# Minibinder replacements at a strand and loop surface of ApaG

The binder covers a surface of the gammaproteobacterial protein ApaG made of several β-strands and an adjoining loop. It is a helical minibinder of 73 residues.

Target sequence: MNQVNKVDITVETQYLKNQIPGKDKYAFAYKISIHNNGQQSVQLLNRYWLITDGNGEKTEVQGAGVIGEQPHIQIGDSFQYTSGAVLDTPVGTMQGYYEMQREDGERFQAEINVFSLAVPNAVN

Starting binder sequence: NLISEEEFLDRLEKLIEATKEAAKNGDPEKMRRIIKEFRELLEEVKKTGDIELILLAIVWIDWMLDALAAAER

Predicted starting complex, target first:
Amino acid sequence: MNQVNKVDITVETQYLKNQIPGKDKYAFAYKISIHNNGQQSVQLLNRYWLITDGNGEKTEVQGAGVIGEQPHIQIGDSFQYTSGAVLDTPVGTMQGYYEMQREDGERFQAEINVFSLAVPNAVN
Amino acid sequence: NLISEEEFLDRLEKLIEATKEAAKNGDPEKMRRIIKEFRELLEEVKKTGDIELILLAIVWIDWMLDALAAAER
């Protein structure tokens, strides 16, 4: 009887090296998979992101849905989407949550553990 | 005919610069026109199957929508 919210969130990131010339901007794609292992269907209502760049500057993003949608995710199903972030530095982090609503109307936050955005050649 | 990488990057750069200018000028009609052009470009690049170019278009469209939302606050 694990009653609450088995929402498993995984993130894959990719640095996009085909950048627009002359800008000190670093574009990263992130692909998010949201898997509902819970006991009710859920709807993703809102998102919140805290983005921290390599200078420690923080940006908050919040809004309705993701990619213009508020998907319903059935029990045992997954919703996947790709979006991105443009940073002023070659490294940074993202973290946040989605606000979800269960069939019974109760809302909860599905946390997104902090993940890094980094240009790969900074390691070698 | 499929869009070339060179043509795609050139159009993308022009749309990004137009977005910056429209946001500074507070011109919502121009920004809506730019959004439409971005979406058309995304549809063209999707036809190529070039995943990295498609991702680049998605990231910059997202950036532009965030810039529009910030300008409207």

All structures and binding outcomes here are predicted, and none is measured. Each mutant is compared with the parent sequence, meaning the best design up to that point. ApaG residues are marked as the target's, and all others belong to the binder.

## The helices opposite the target's loop and strands

L9F in helix 1 with P28I in helix 2 is predicted to leave binding about the same. The starting design has no reliable placement on ApaG. In the mutant, Phe9 rests against target Asn18 and Gln19 without evident benefit, and Ile28 makes no lasting contact.

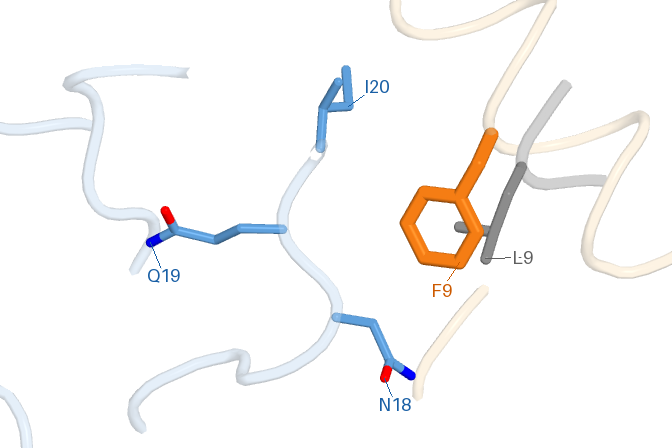
L9F beside target Asn18, Gln19 and Ile20, with the old side chain gray, the new one orange and target residues blue. The close-ups each come from a single predicted structure, whose polar contacts are dashed; only those that persist from model to model count as bonds in the text.

Pairing L55F with W60V, both in helix 3, is expected to reduce affinity. One side chain grows and the other shrinks, but neither design docks convincingly, so contacts cannot explain the loss.

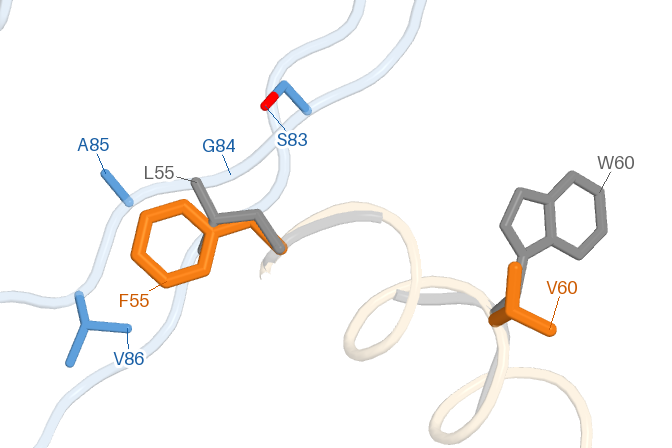
L55F and W60V near target Ser83, Gly84, Ala85 and Val86, with the old binder laid onto the new pose.

The helix 3 replacement L53M makes little difference to predicted binding. It exchanges similarly sized hydrophobic side chains, and the placement stays uncertain.

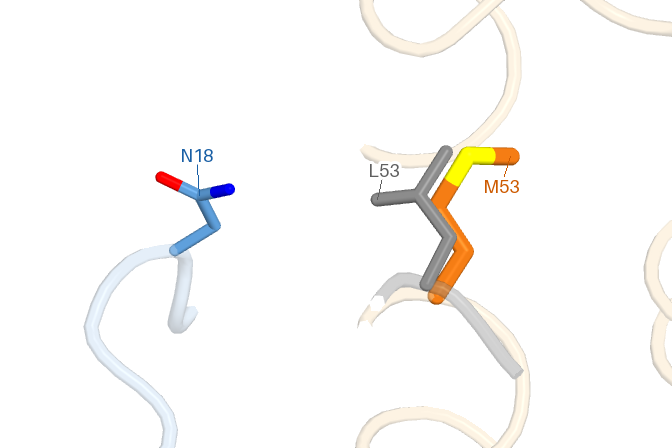
L53M beside target Asn18.

L12E in helix 1 with E52D in helix 3 is predicted to impair binding. No dependable pose emerges, although putting a charge in place of leucine could disturb hydrophobic packing.

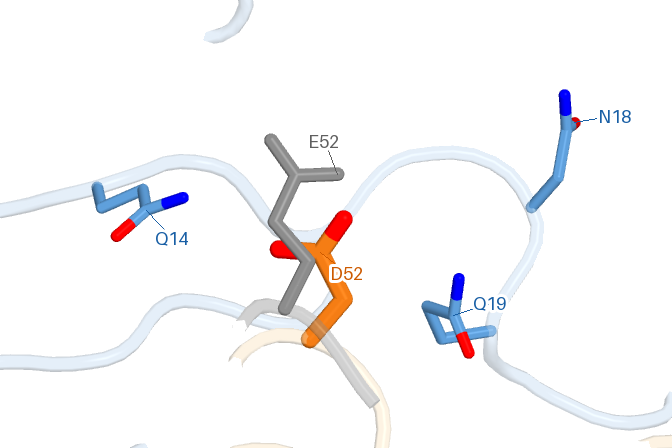
E52D with target Gln14, Asn18 and Gln19.

E52D alone leaves expected affinity essentially unchanged. The shorter acid hydrogen-bonds to target Gln14 but is not retained. Its neutrality points to L12E as the likely liability in the preceding mutant.

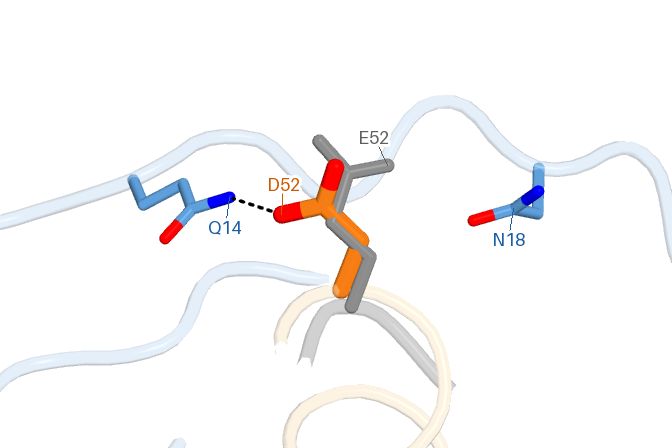
E52D near target Gln14 and Asn18.

With E13M in helix 1, predicted binding again holds level. Met13 lies against target Ile20 and Pro21 in the loop, yet this nonpolar contact brings no clear advantage, and the starting design remains the parent sequence.

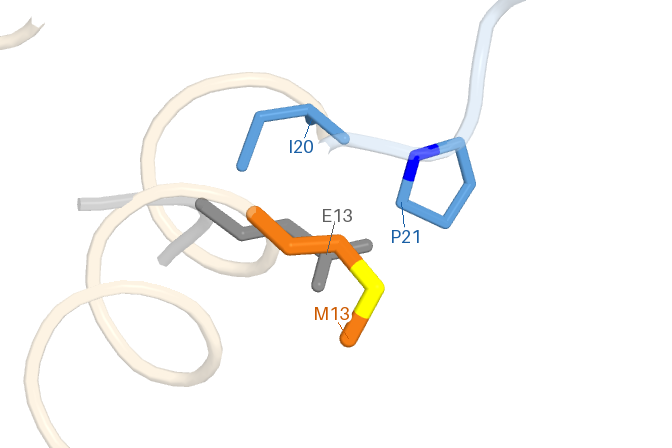
E13M beside target Ile20 and Pro21.

E13S combined with D66N in helix 3 is predicted to improve binding, and this mutant becomes the parent sequence. The binder now adopts a defined pose, with Ser13 grazing target Ile20 and Asn66 grazing target Val61. Such light contacts explain little. Removing negative charge may help, but neither replacement can be credited separately.

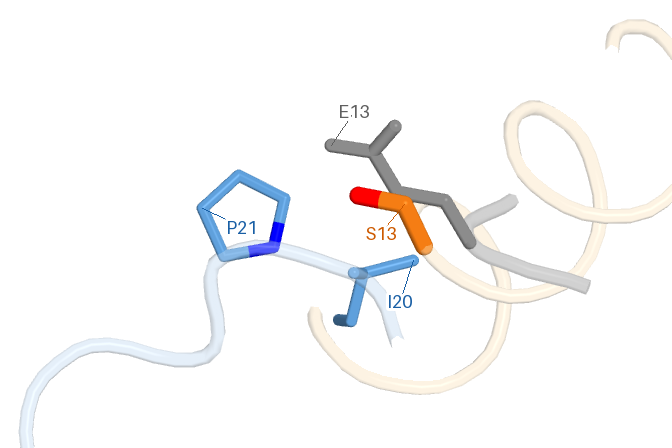
E13S beside target Ile20 and Pro21.

## Helix 3 and the strand face

Weaker binding is predicted for I16W in helix 1 together with L55N. In the parent sequence, Ile16 sits against target Ile20 and Leu55 against target Leu16, whereas the mutant has no settled pose. The bulky tryptophan, the polar asparagine or both may disrupt these hydrophobic pairings.

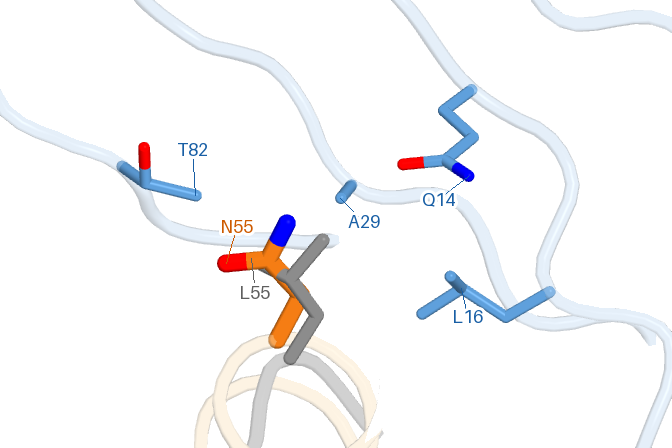
L55N with target Gln14, Leu16, Ala29 and Thr82.

L55K with D62A, both in helix 3, is expected to enhance affinity greatly, and both are carried forward. Lys55 keeps the contact with target Leu16 and adds a hydrogen bond to target Gln14, which Glu52 now also engages. Ala62, like the aspartate before it, only brushes target Ser83 and Gly84. The gain could reflect the new hydrogen bonds or the removal of a carboxylate held near the strand without a partner.

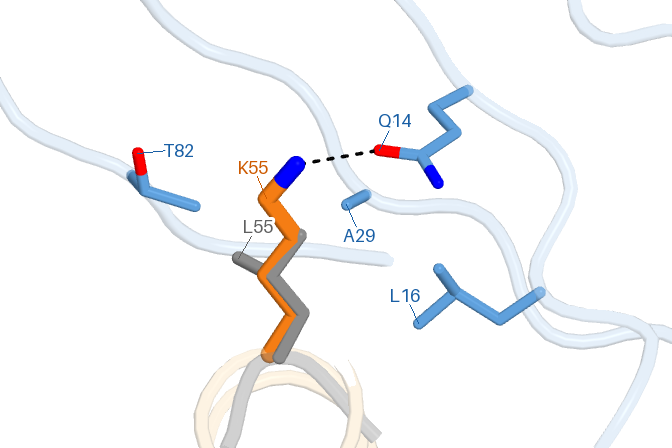
L55K with target Gln14, Leu16, Ala29 and Thr82.

The mutant carrying D50N in a binder loop and W60Y is predicted to weaken binding severely. Asp50 has no persistent target contact in the parent sequence, while Trp60 lies against target Lys25 and Val86. The mutant loses its defined placement, plausibly because tyrosine covers less surface than tryptophan, though an effect of D50N on the binder's loop is not excluded.

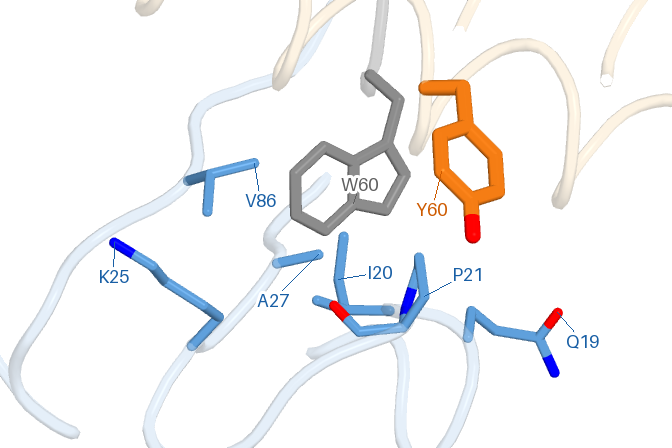
W60Y among target Gln19, Ile20, Pro21, Lys25, Ala27 and Val86.

A large drop in expected affinity also follows V59A with A62R in helix 3. Val59 normally nestles among target Leu16, Ala27, Phe28, Ala29, Gly84 and Ala85, and the mutant no longer docks reliably. Alanine may underfill this patch, and arginine may crowd the strand that Ala62 only skims.

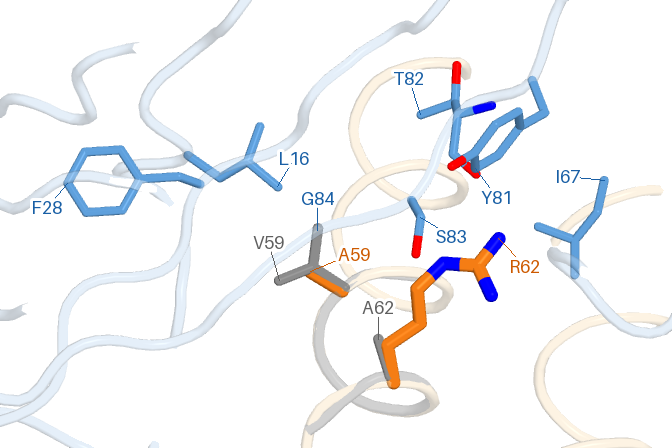
V59A and A62R laid onto the earlier design's pose, near target Leu16, Phe28, Ile67 and Tyr81 through Gly84.

The single replacement K55E is predicted to impair binding. Glu55 still touches target Leu16 and forms a salt bridge with target Lys31, but gives up lysine's hydrogen bond to target Gln14. The ion pair apparently does not repay the cost of placing a carboxylate beside a nonpolar surface.

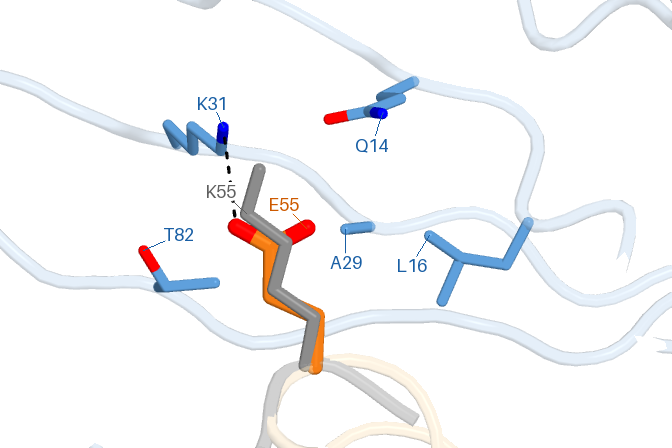
K55E with target Gln14, Leu16, Ala29, Lys31 and Thr82.

Returning to leucine through K55L is predicted to strengthen binding, giving a new parent sequence. Leu55 contacts target Leu16 and Ala29, while the hydrogen bonds from positions 55 and 52 to target Gln14 disappear. Hydrophobic fit thus seems worth more here than those polar contacts. This mutant differs from the E13S/D66N design only by D62A, which identifies that replacement as the source of the earlier large gain.

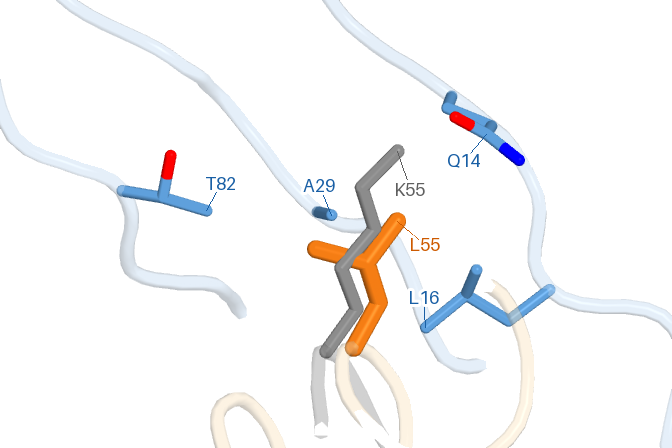
K55L with target Gln14, Leu16, Ala29 and Thr82.

## The polar rim and neighboring positions

E17D in helix 1 with A69E in helix 3 is expected to enhance affinity, and both enter the parent sequence. Neither original residue holds a steady target contact. Asp17 now forms a salt bridge with target Lys23, as does Glu69 with target Arg47. Asn66 also gains a hydrogen bond to that arginine, while Leu56 loses contact with target Asn18. Charge complementarity probably underlies the gain, although each replacement's share is unresolved.

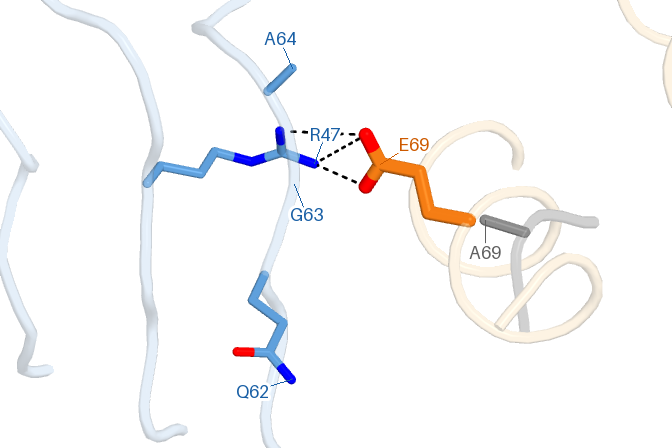
A69E near target Arg47, Gln62, Gly63 and Ala64.

Combining E52H with R73N at the binder's C-terminus is predicted to reduce affinity. His52 settles against target Leu16, replacing glutamate's glancing contacts with target Gln14, Leu16, Lys17 and Asn18. Asn73 lacks arginine's marginal reach to target Glu60 and Gln62. These small contact changes do not clearly explain the result.

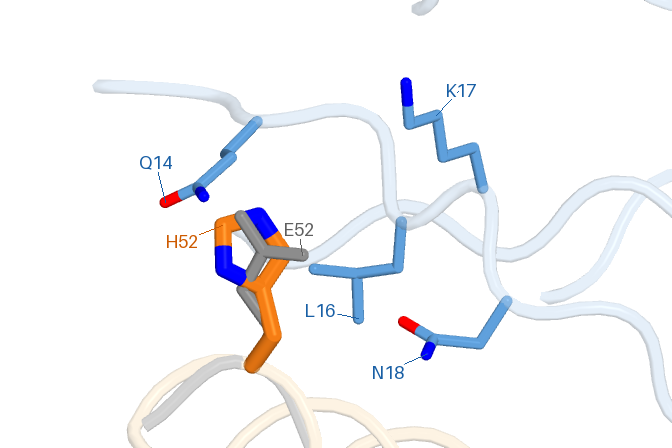
E52H with target Gln14, Leu16, Lys17 and Asn18.

L56S with E69Y, both in helix 3, is predicted to impair binding sharply. Ser56 scarcely reaches target Leu16, against which leucine packs, and Tyr69 trades the salt bridge to target Arg47 for a faint contact with target Gln62. Glu52 gains a hydrogen bond to the backbone of target Lys17. However, Ser13 loses its hydrogen bonds to target Pro21 and Lys23, and Ile16 leaves target Ile20, suggesting that changes in helix 3 also loosen helix 1.

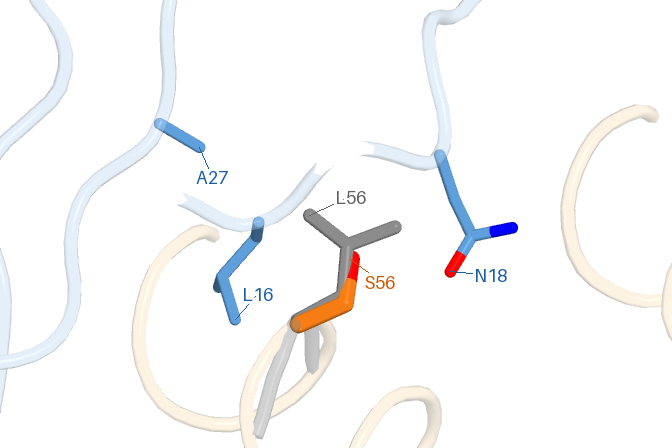
L56S near target Leu16, Asn18 and Ala27.

## The complete interface

The best design overall is the parent sequence established by E17D and A69E. It differs from the start by E13S, E17D, D62A, D66N and A69E, has a confidently modelled interface, and is predicted to bind far better.

Final binder sequence: NLISEEEFLDRLSKLIDATKEAAKNGDPEKMRRIIKEFRELLEEVKKTGDIELILLAIVWIAWMLNALEAAER

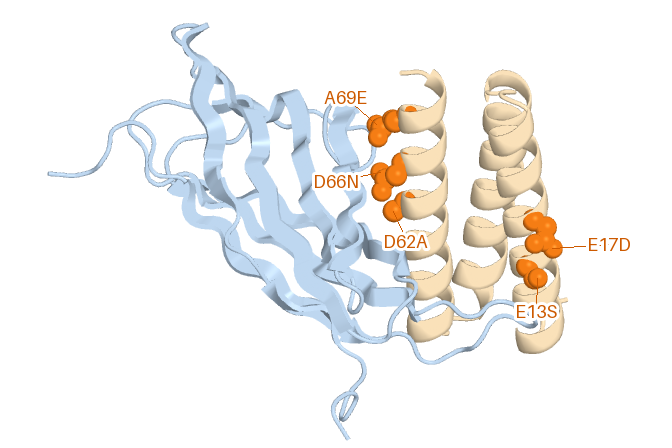
The final complex, with the target pale blue, the binder pale orange and side chains that differ from the start as orange spheres.

The predictions favor a hydrophobic center on helix 3: leucines at 55 and 56 against target Leu16, valine at 59 on the strand face, and tryptophans at 60 and 63 over target Val86. Beside these, position 62 does best with small, uncharged alanine. On helix 1, Leu12 and Ile16 cover target Ile20. The preferences at 55 and 62 rest on direct comparisons, while the others rely on paired replacements or, for Trp63, modelled contact alone.

Around this center, the predictions favor polar partners for the target's basic residues: Ser13 and Asp17 for target Lys23, and Asn66 and Glu69 for target Arg47. They disfavor charge at 55 and 62, and probably at 12. They also argue, less directly, against shrinking the side chains at 56, 59 or 60, and against giving up nonpolar packing merely to add a hydrogen bond or salt bridge.